An exposed β-strand edge beside a patch of oily side chains poses a double chemical problem: a binder has to satisfy polar backbone groups while also covering nonpolar surface. This site, on a DUF306 domain-containing protein from an unclassified Bdellovibrio, presented both, along with a leucine-rich N-terminal helix.

The target sequence: MRILLVALLALSITACEVQDEQKQDDPNNSTLVNETNYDVCGISPAPHTIEGAWMMKQAQGAFKFTTTYVIANGSIQLINECNMNGSKLKATAMAPAAYDSTTVQPLRPAYDEQKIENPNFKMTCEASLTTQRLNYFFDGNCLVLMQPGTNNRITLVPQ

The starting minibinder, of 68 residues: MLEILEKTENYLKARFEQNGMITYIYIIKEGDKVFVELRIKPPGTMSAMSIFYEVDDEDKEEVLKLLE

Predicted starting complex, target first:
């Protein structure tokens, strides 16, 4: 786990010096990168429904997340595929959902956790749904989900 | 920004947040063994990944300095 150790040490050094200057060389392991191909968002018009499978990919160094929302038949499913240096886990949370033309809301919380344990490390992958109502709109054929009262948003491509 | 949430001679819990991503860092000393746990929460979802491992002997001294 040399990459994780280097990231941890660099964070400690950065914390000591950040008071004096703006830092641009954060450890690669602490920087989140969106790896989703959004070029596909312009190839067709907006769908008439939020129903479908919607995916994005994020990475931080050796840690990779593929997040998929499957919305269909009055339910929402969150699939989190975790990958750390080739070790893979898939967690899936599912709940009934209410959705209309502008919002989607899980009707109960849901949680799943998957684990790998071996002599050298333990890895856990989690997917969780809360009952928070989310706003949405389409950017071309891609889905944008937003937390109410914030500027936080994610954009997901159709699958 | 690194925030120390708890620190003793044998334990550190910290939170690092950058660009909406939250990383929890745990260092645990048990005798001669040192363990690290990272819990990573990417922005925009309620998903997480955790990894827990024992620190190799060659790296222990550097990790233990963080408990100072």
């Amino acid at each position: 786990m040399r990459i994780l150790l280097v990231a941890l040490l660099a964070l400690s050094i950065t914390a000591c010096e950040v008071q004096d200057e703006q830092k641009q060389d954060d450890p690669n392991n602490s920087t989140l990168v969106n790896e989703t191909n959004y070029d596909v968002c312009g190839i067709s018009p907006a769908p008439h429904t939020i129903e479908g499978a919607w995916m994005m990919k994020q990475a931080q160094g050796a840690f990779k997340f593929t997040t998929t929302y499957v919305i269909a038949n009055g339910s929402i499913q969150l699939i989190n595929e975790c990958n750390m240096n080739g070790s893979k886990l898939k967690a899936t949370a599912m709940a009934p959902a209410a959705y209309d033309s502008t919002t989607v809301q899980p009707l109960r919380p849901a949680y799943d956790e998957q684990k790998i344990e071996n002599p050298n490390f333990k890895m856990t992958c989690e997917a969780s749904l809360t009952t928070q109502r989310l706003n949405y709109f389409f950017d071309g054929n891609c889905l944008v989900l937003m937390q109410p009262g914030t500027n936080n948003r994610i954009t997901l491509v159709p699958q | 920004m690194l925030e120390i949430l708890e620190k003793t001679e044998n334990y550190l819990k910290a939170r690092f947040e950058q660009n909406g991503m939250i990383t929890y860092i745990y260092i645990i000393k048990e005798g001669d063994k040192v363990f690290v746990e990272l819990r990573i929460k990417p922005p925009g979802t309620m998903s997480a990944m955790s990894i827990f491992y024992e620190v190799d002997d060659e790296d222990k001294e550097e990790v233990l300095k963080l408990l100072e």

Every structure and every change in binding here came from a computational model, and none was measured. At the outset, the binder's fifth strand paired with the target's strand edge, and its helix lay against the target's. Each mutant was made from, and compared with, the best design so far, called the parent sequence.

## Mutant 1: strands 2 and 4 and a loop

Q18D, P42I, M46P and A48G together weakened predicted binding. In the parent, binder Pro42 rested on target Phe65, Met46 on target Ser128 and Ala48 on target Glu126, while Gln18 was peripheral. The mutant could not be placed reliably. Moving a proline and adding a glycine may have reshaped the loop leading into strand 5, but no single substitution could be blamed.

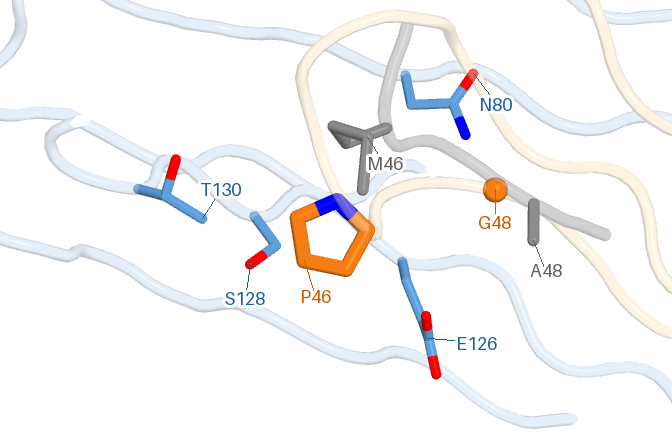
A48G and M46P near target Asn80, Glu126, Ser128 and Thr130, with old side chains gray, new ones orange and target residues blue. Each close-up shows one of several predicted models, with close polar atoms joined by dashes; the text goes by what most predictions agree on, which may be fewer bonds.

## Mutant 2: the middle of strand 5

With S50L alone, predicted binding was far weaker. Binder Ser50 had formed a backbone hydrogen bond with target Thr124. Leucine could in principle make the same bond, yet no dependable complex emerged, so the contacts left this loss unexplained.

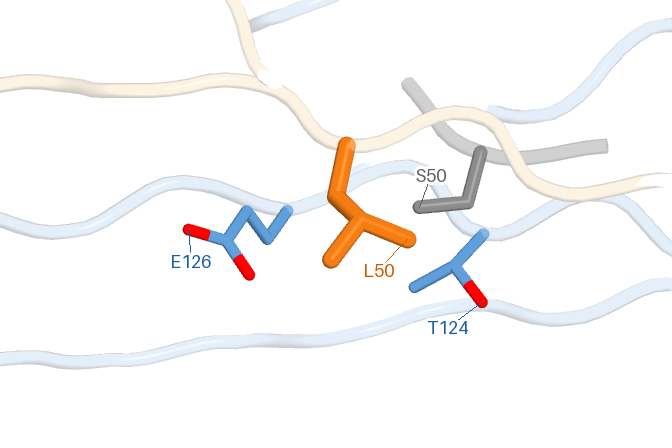
S50L beside target Thr124 and Glu126.

## Mutant 3: strand 5 and the helix

S50Y, F52Y and E58D gave much weaker predicted binding. Binder Ser50 and Phe52 had paired with the backbone of target Thr124 and Lys122, and Glu58 had formed a salt bridge with target Arg2. Added bulk on the strand or a shorter acid might have interfered, but the mutant's placement was too uncertain to tell.

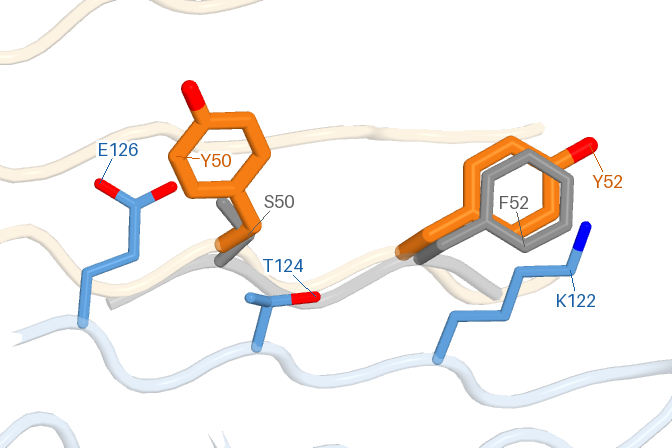
S50Y and F52Y alongside target Lys122, Thr124 and Glu126.

## Mutant 4: position 62

E62L made predicted binding stronger. Both the old glutamate and the new leucine reached from the binder's helix to target Leu9. Leucine probably suited that nonpolar neighbor better, since it had no charge to pull out of water. Nearby, binder Ile25 gained contact with target Leu11, and Val36 with target Leu8. This mutant became the parent sequence.

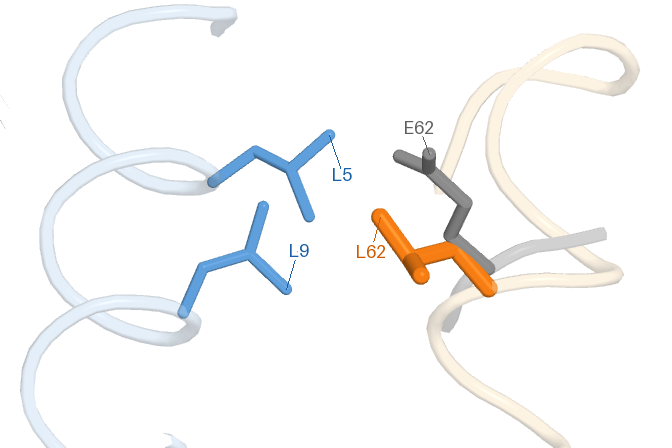
E62L near target Leu5 and Leu9.

## Mutant 5: positions 39, 43 and 62

Combining R39A and P43M with the reversal L62E left predicted binding far weaker. The binder shifted, and its Ala39 could not replace the salt bridge from Arg39 to target Glu126. Position 43 traded target Leu32 and Gln58 for Asn152, while the restored Glu62 lost hold of target Leu9. Undoing the previous gain plausibly contributed.

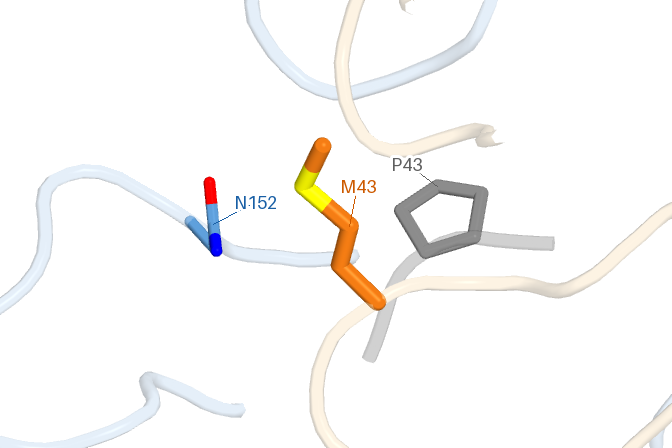
P43M near target Asn152, with the old binder superimposed on the new pose.

## Mutant 6: positions 2, 21, 58 and 63

Predicted binding was much weaker after L2V, M21D, E58Q and V63T. Binder Met21, on strand 3, had lain against target Leu32 and Gln60, where a charged aspartate could be costly to bury. Gln58 in the binder also lacked the charge for the salt bridge to target Arg2. Without a trustworthy pose, both explanations remained guesses.

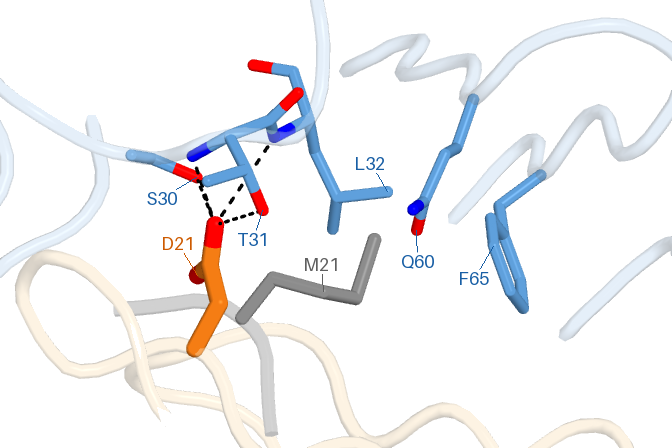
M21D among target Leu32, Gln60 and Phe65.

## Mutant 7: the loop before strand 5

P43M, M46K and A48G strengthened predicted binding. As the binder settled into a new position, its Met43 met target Asn152, and Lys46 only grazed target Glu126, giving up methionine's contacts with target Ser128 and Thr130. Gly48 kept the backbone hydrogen bond to target Glu126. P43M and A48G had each appeared in a weaker mutant, so the benefit may have depended on the combination. All three were carried forward.

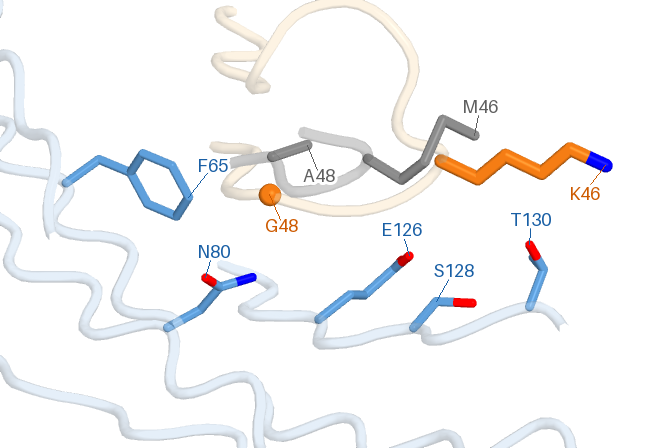
A48G and M46K near target Glu126, Ser128 and Thr130.

## Mutant 8: three strands and the helix

Q18Y, I40H, Y53L and L66V produced far weaker predicted binding. Binder Tyr53 had spanned target Ile3, Leu5, Phe63 and Phe121, whereas leucine reached only Phe121. The shorter Val66 lost the target helix, and His40 brought a polar ring against target Phe63 and Phe65. New hydrogen bonds, including one from His40 to target Gln58, apparently did not offset the lost nonpolar packing.

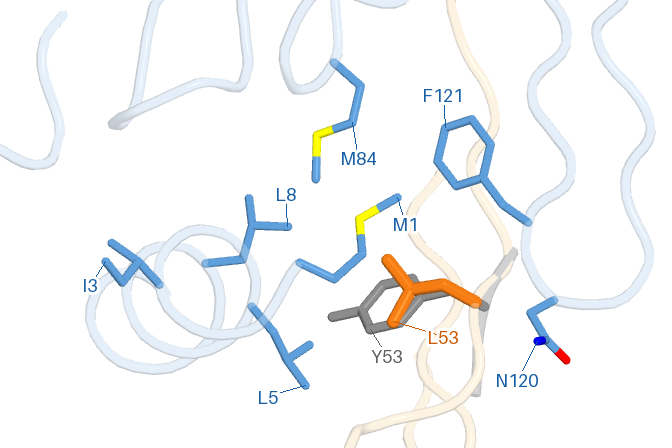
Y53L among target Ile3, Leu5 and Phe121.

## Mutant 9: polar side chains

With L2N, I25Q, G48R and Y53Q, predicted binding became much weaker. In a shifted pose, binder Arg48 added a salt bridge to target Glu126. However, Asn2 and Gln25 both lost target Leu11, and Gln53 retained only target Phe121. Amides were probably poor substitutes for the side chains that had covered the target's oily helix.

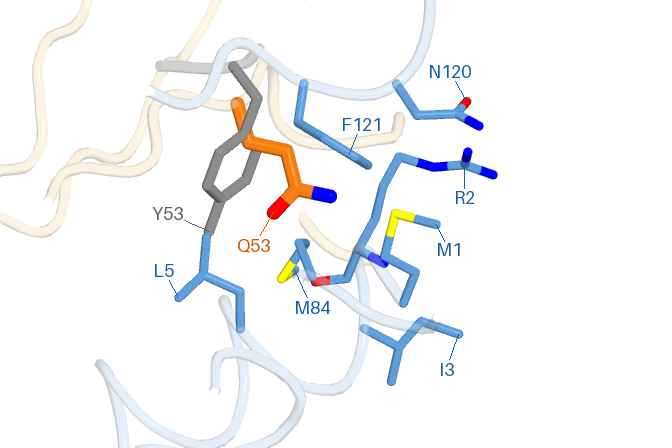
Y53Q near target Ile3, Leu5, Asn120 and Phe121.

## Mutant 10: two strands and two loops

F16V, I40L, S47E and D56H greatly weakened predicted binding. Binder Ile40 had touched target Phe65, while Ser47 and Asp56 had hydrogen-bonded to the backbone of target Ser128 and Arg2, respectively. Larger side chains may have spoiled those short polar links, although no reliable arrangement was found to confirm it.

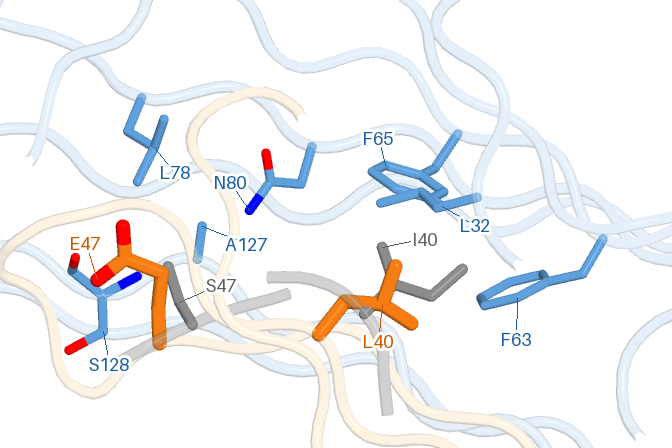
S47E and I40L near target Phe63, Phe65, Ala127 and Ser128.

## Mutant 11: strands 1 and 5

Predicted binding came out far weaker for I4R, I51L and F52W. Binder Ile51 had nestled among target Phe63, Met84, Phe121 and Met123, and leucine kept only Met84 and Phe121. Trp52 preserved the backbone bond to target Lys122, and Arg4 found no lasting partner. The altered branching at position 51 may have mattered, but it was not tested alone.

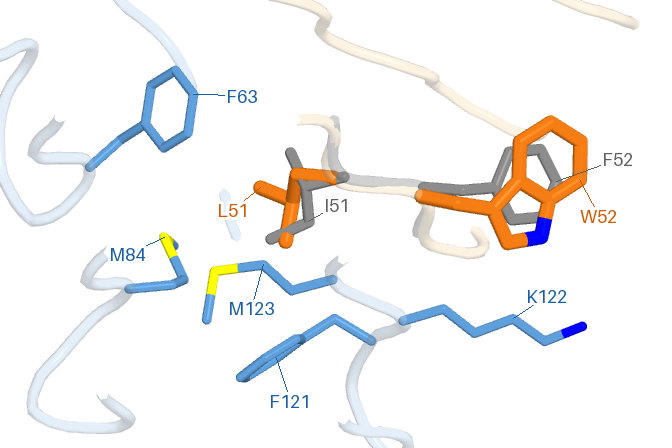
I51L and F52W against target Phe63, Met84, Phe121, Lys122 and Met123.

## Mutant 12: position 44

The single substitution G44W weakened predicted binding. Tryptophan reached from the binder's loop to target Leu134, Leu145, Gln147 and Ile154, but glycine's backbone hydrogen bond to Gln147 disappeared, and binder Ile51 lost target Phe121. The loop may have needed glycine's conformational freedom more than extra packing.

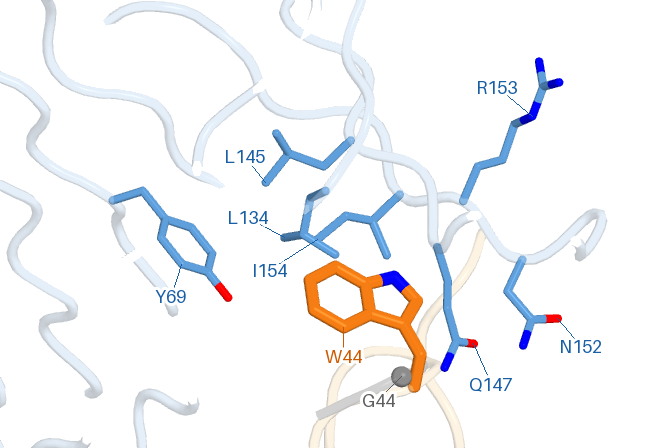
G44W among target Leu134, Leu145, Gln147 and Ile154.

## Mutant 13: strands 3 and 5

M21I, I51W and Y53N led to much weaker predicted binding. Binder Ile21 lost methionine's contacts with target Lys57 and Phe65, and Asn53 exchanged aromatic packing for a hydrogen bond to the backbone of target Asn120. Trp51 extended to target Met1 and Leu5, and the binder moved, perhaps to accommodate that large ring.

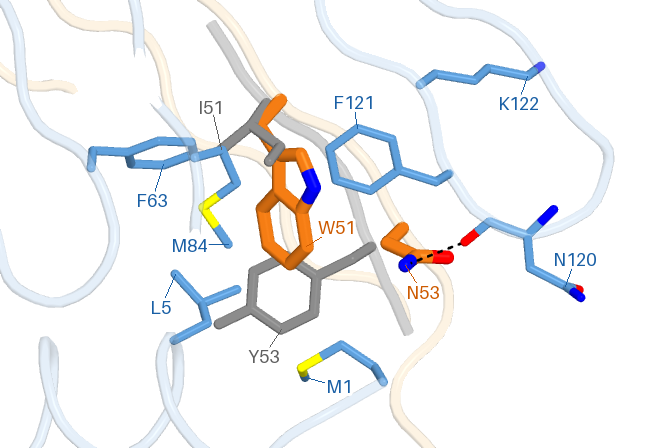
I51W and Y53N near target Phe63, Met84, Asn120 and Phe121.

## Mutant 14: position 25

I25T left predicted binding essentially unchanged. On binder strand 3, isoleucine had touched target Ala7 and Leu11, and threonine still reached Leu11. A smaller branched side chain seemed sufficient here, but the parent sequence was retained.

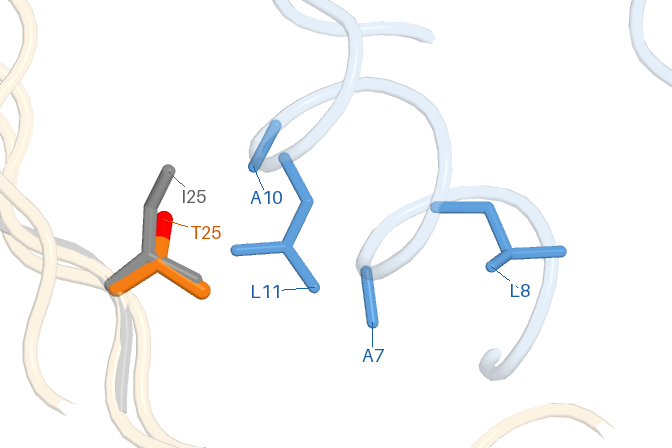
I25T beside target Ala7, Leu8 and Leu11.

## Mutant 15: positions 51, 53, 58 and 66

Predicted binding grew stronger with I51V, Y53F, E58I and L66F. Binder Val51 kept all of isoleucine's partners, and Phe53 lay against target Met1, Leu4 and Phe121. Ile58 still touched target Arg2 without the salt bridge, and Phe66 covered target Leu9 and Ser12. The set probably matched the nonpolar surface better, though individual contributions could not be separated. All four entered the parent sequence.

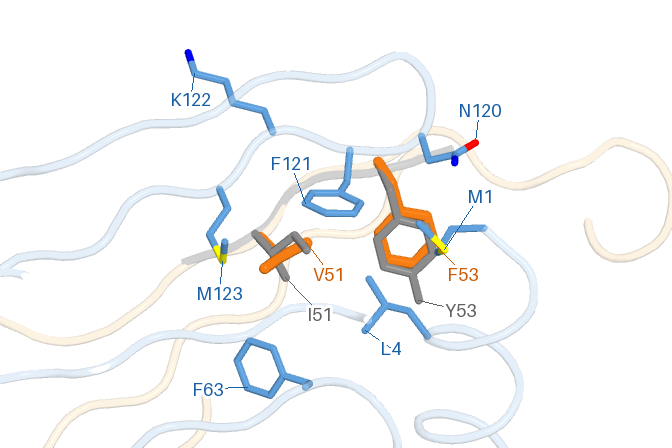
I51V and Y53F among target Met1, Leu4, Phe63, Phe121 and Met123.

## Mutant 16: position 39

After R39K, predicted binding stayed about the same. Binder Arg39, on strand 4, had by then lost its original salt bridge and merely brushed target Phe63. Lysine made no persistent contact, so little seemed to be at stake, and it was not adopted.

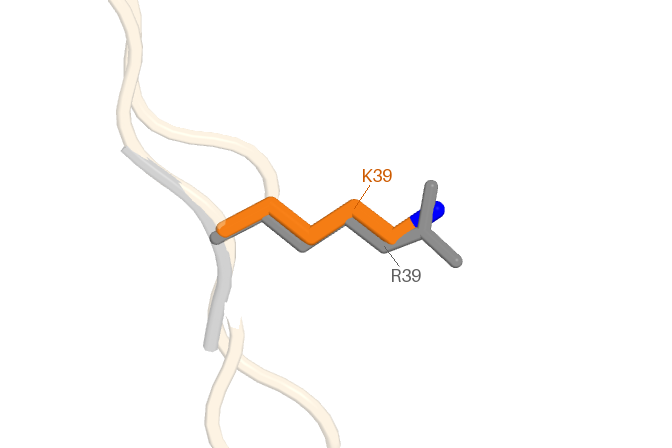
R39K, with no target residue close enough to be drawn.

## Mutant 17: positions 19, 48, 53 and 66

N19D, G48F, F53V and F66L made predicted binding far weaker. Binder Phe48 added packing against target Thr124 and Glu126, but the pose changed, Asp19 left target Tyr38, and Val53 lost target Met1 and Leu4. Once again, removing the ring at position 53 accompanied a large loss, suggesting that it tied the target's helix to its sheet.

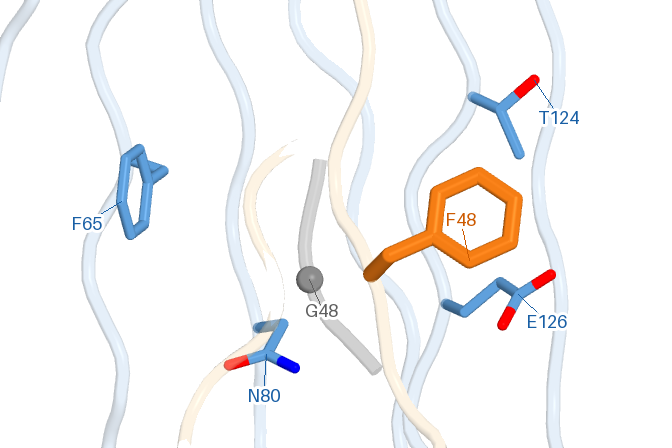
G48F near target Phe65, Asn80, Thr124 and Glu126.

## Mutant 18: aromatic side chains

For Q18W, L38F and S50Y, predicted binding was weaker. Binder Trp18 found target Val33 and Asn34, and Tyr50 kept its backbone bond to target Thr124. Meanwhile, Phe38 lost target Leu4, and neighboring Ile40 lost target Gln58 and Phe63. Gains at the rim may have come at the expense of central packing.

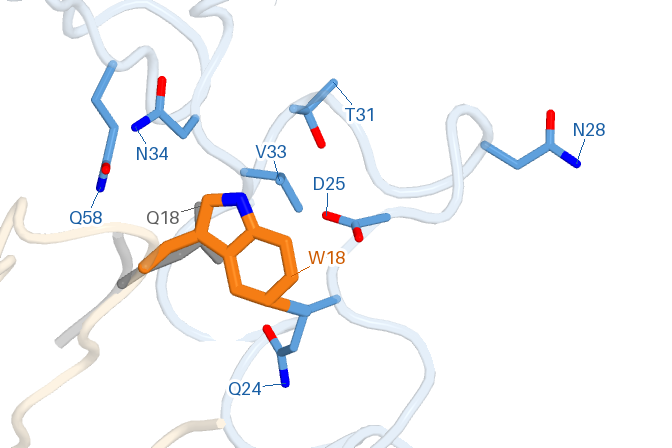
Q18W near target Val33, Asn34 and Gln58.

## What the predictions favored

The best design was mutant 15, with predicted binding far stronger than at the start and a confidently modelled interface. It carried P43M, M46K, A48G, I51V, Y53F, E58I, E62L and L66F.

Its sequence: MLEILEKTENYLKARFEQNGMITYIYIIKEGDKVFVELRIKPMGTKSGMSVFFEVDDIDKELVLKFLE

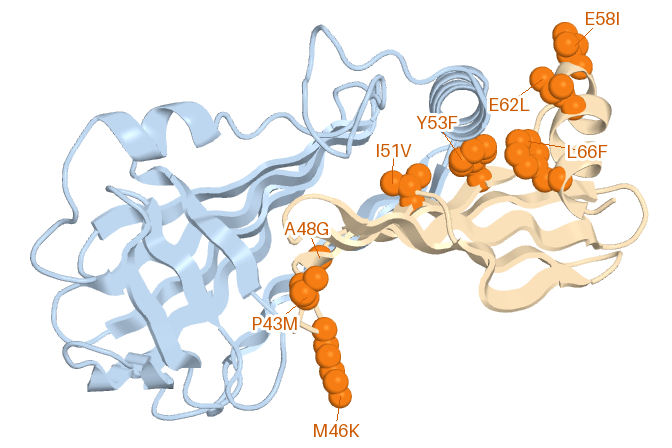
The whole final complex, with the target pale blue, the binder pale orange and side chains that differ from the start as orange spheres.

The predictions favored a binder whose positions 48, 50 and 52 paired with the backbone of target Glu126, Thr124 and Lys122. Beside that seam, nonpolar binder residues Met21, Leu38, Ile40, Pro42, Met49 and Val51 covered the patch formed by target Phe63, Phe65, Met84, Phe121 and Met123. The stronger designs had isoleucine or valine at binder position 51 and an aromatic ring at 53.

Against the target helix, the predictions favored hydrophobic side chains. Binder Leu62 had the clearest support because it was tested alone, while Phe66 arrived in a group. Binder Asp59 supplied a salt bridge to target Arg2.

The changes to avoid were bulk at binder Gly44 or Ser50 and, on the less direct evidence of combined substitutions, polar groups in the nonpolar patch or loss of the ring at 53. Larger side chains often found new contacts without strengthening predicted binding, so preserving the strand pairing and the packing beside it appeared to matter more.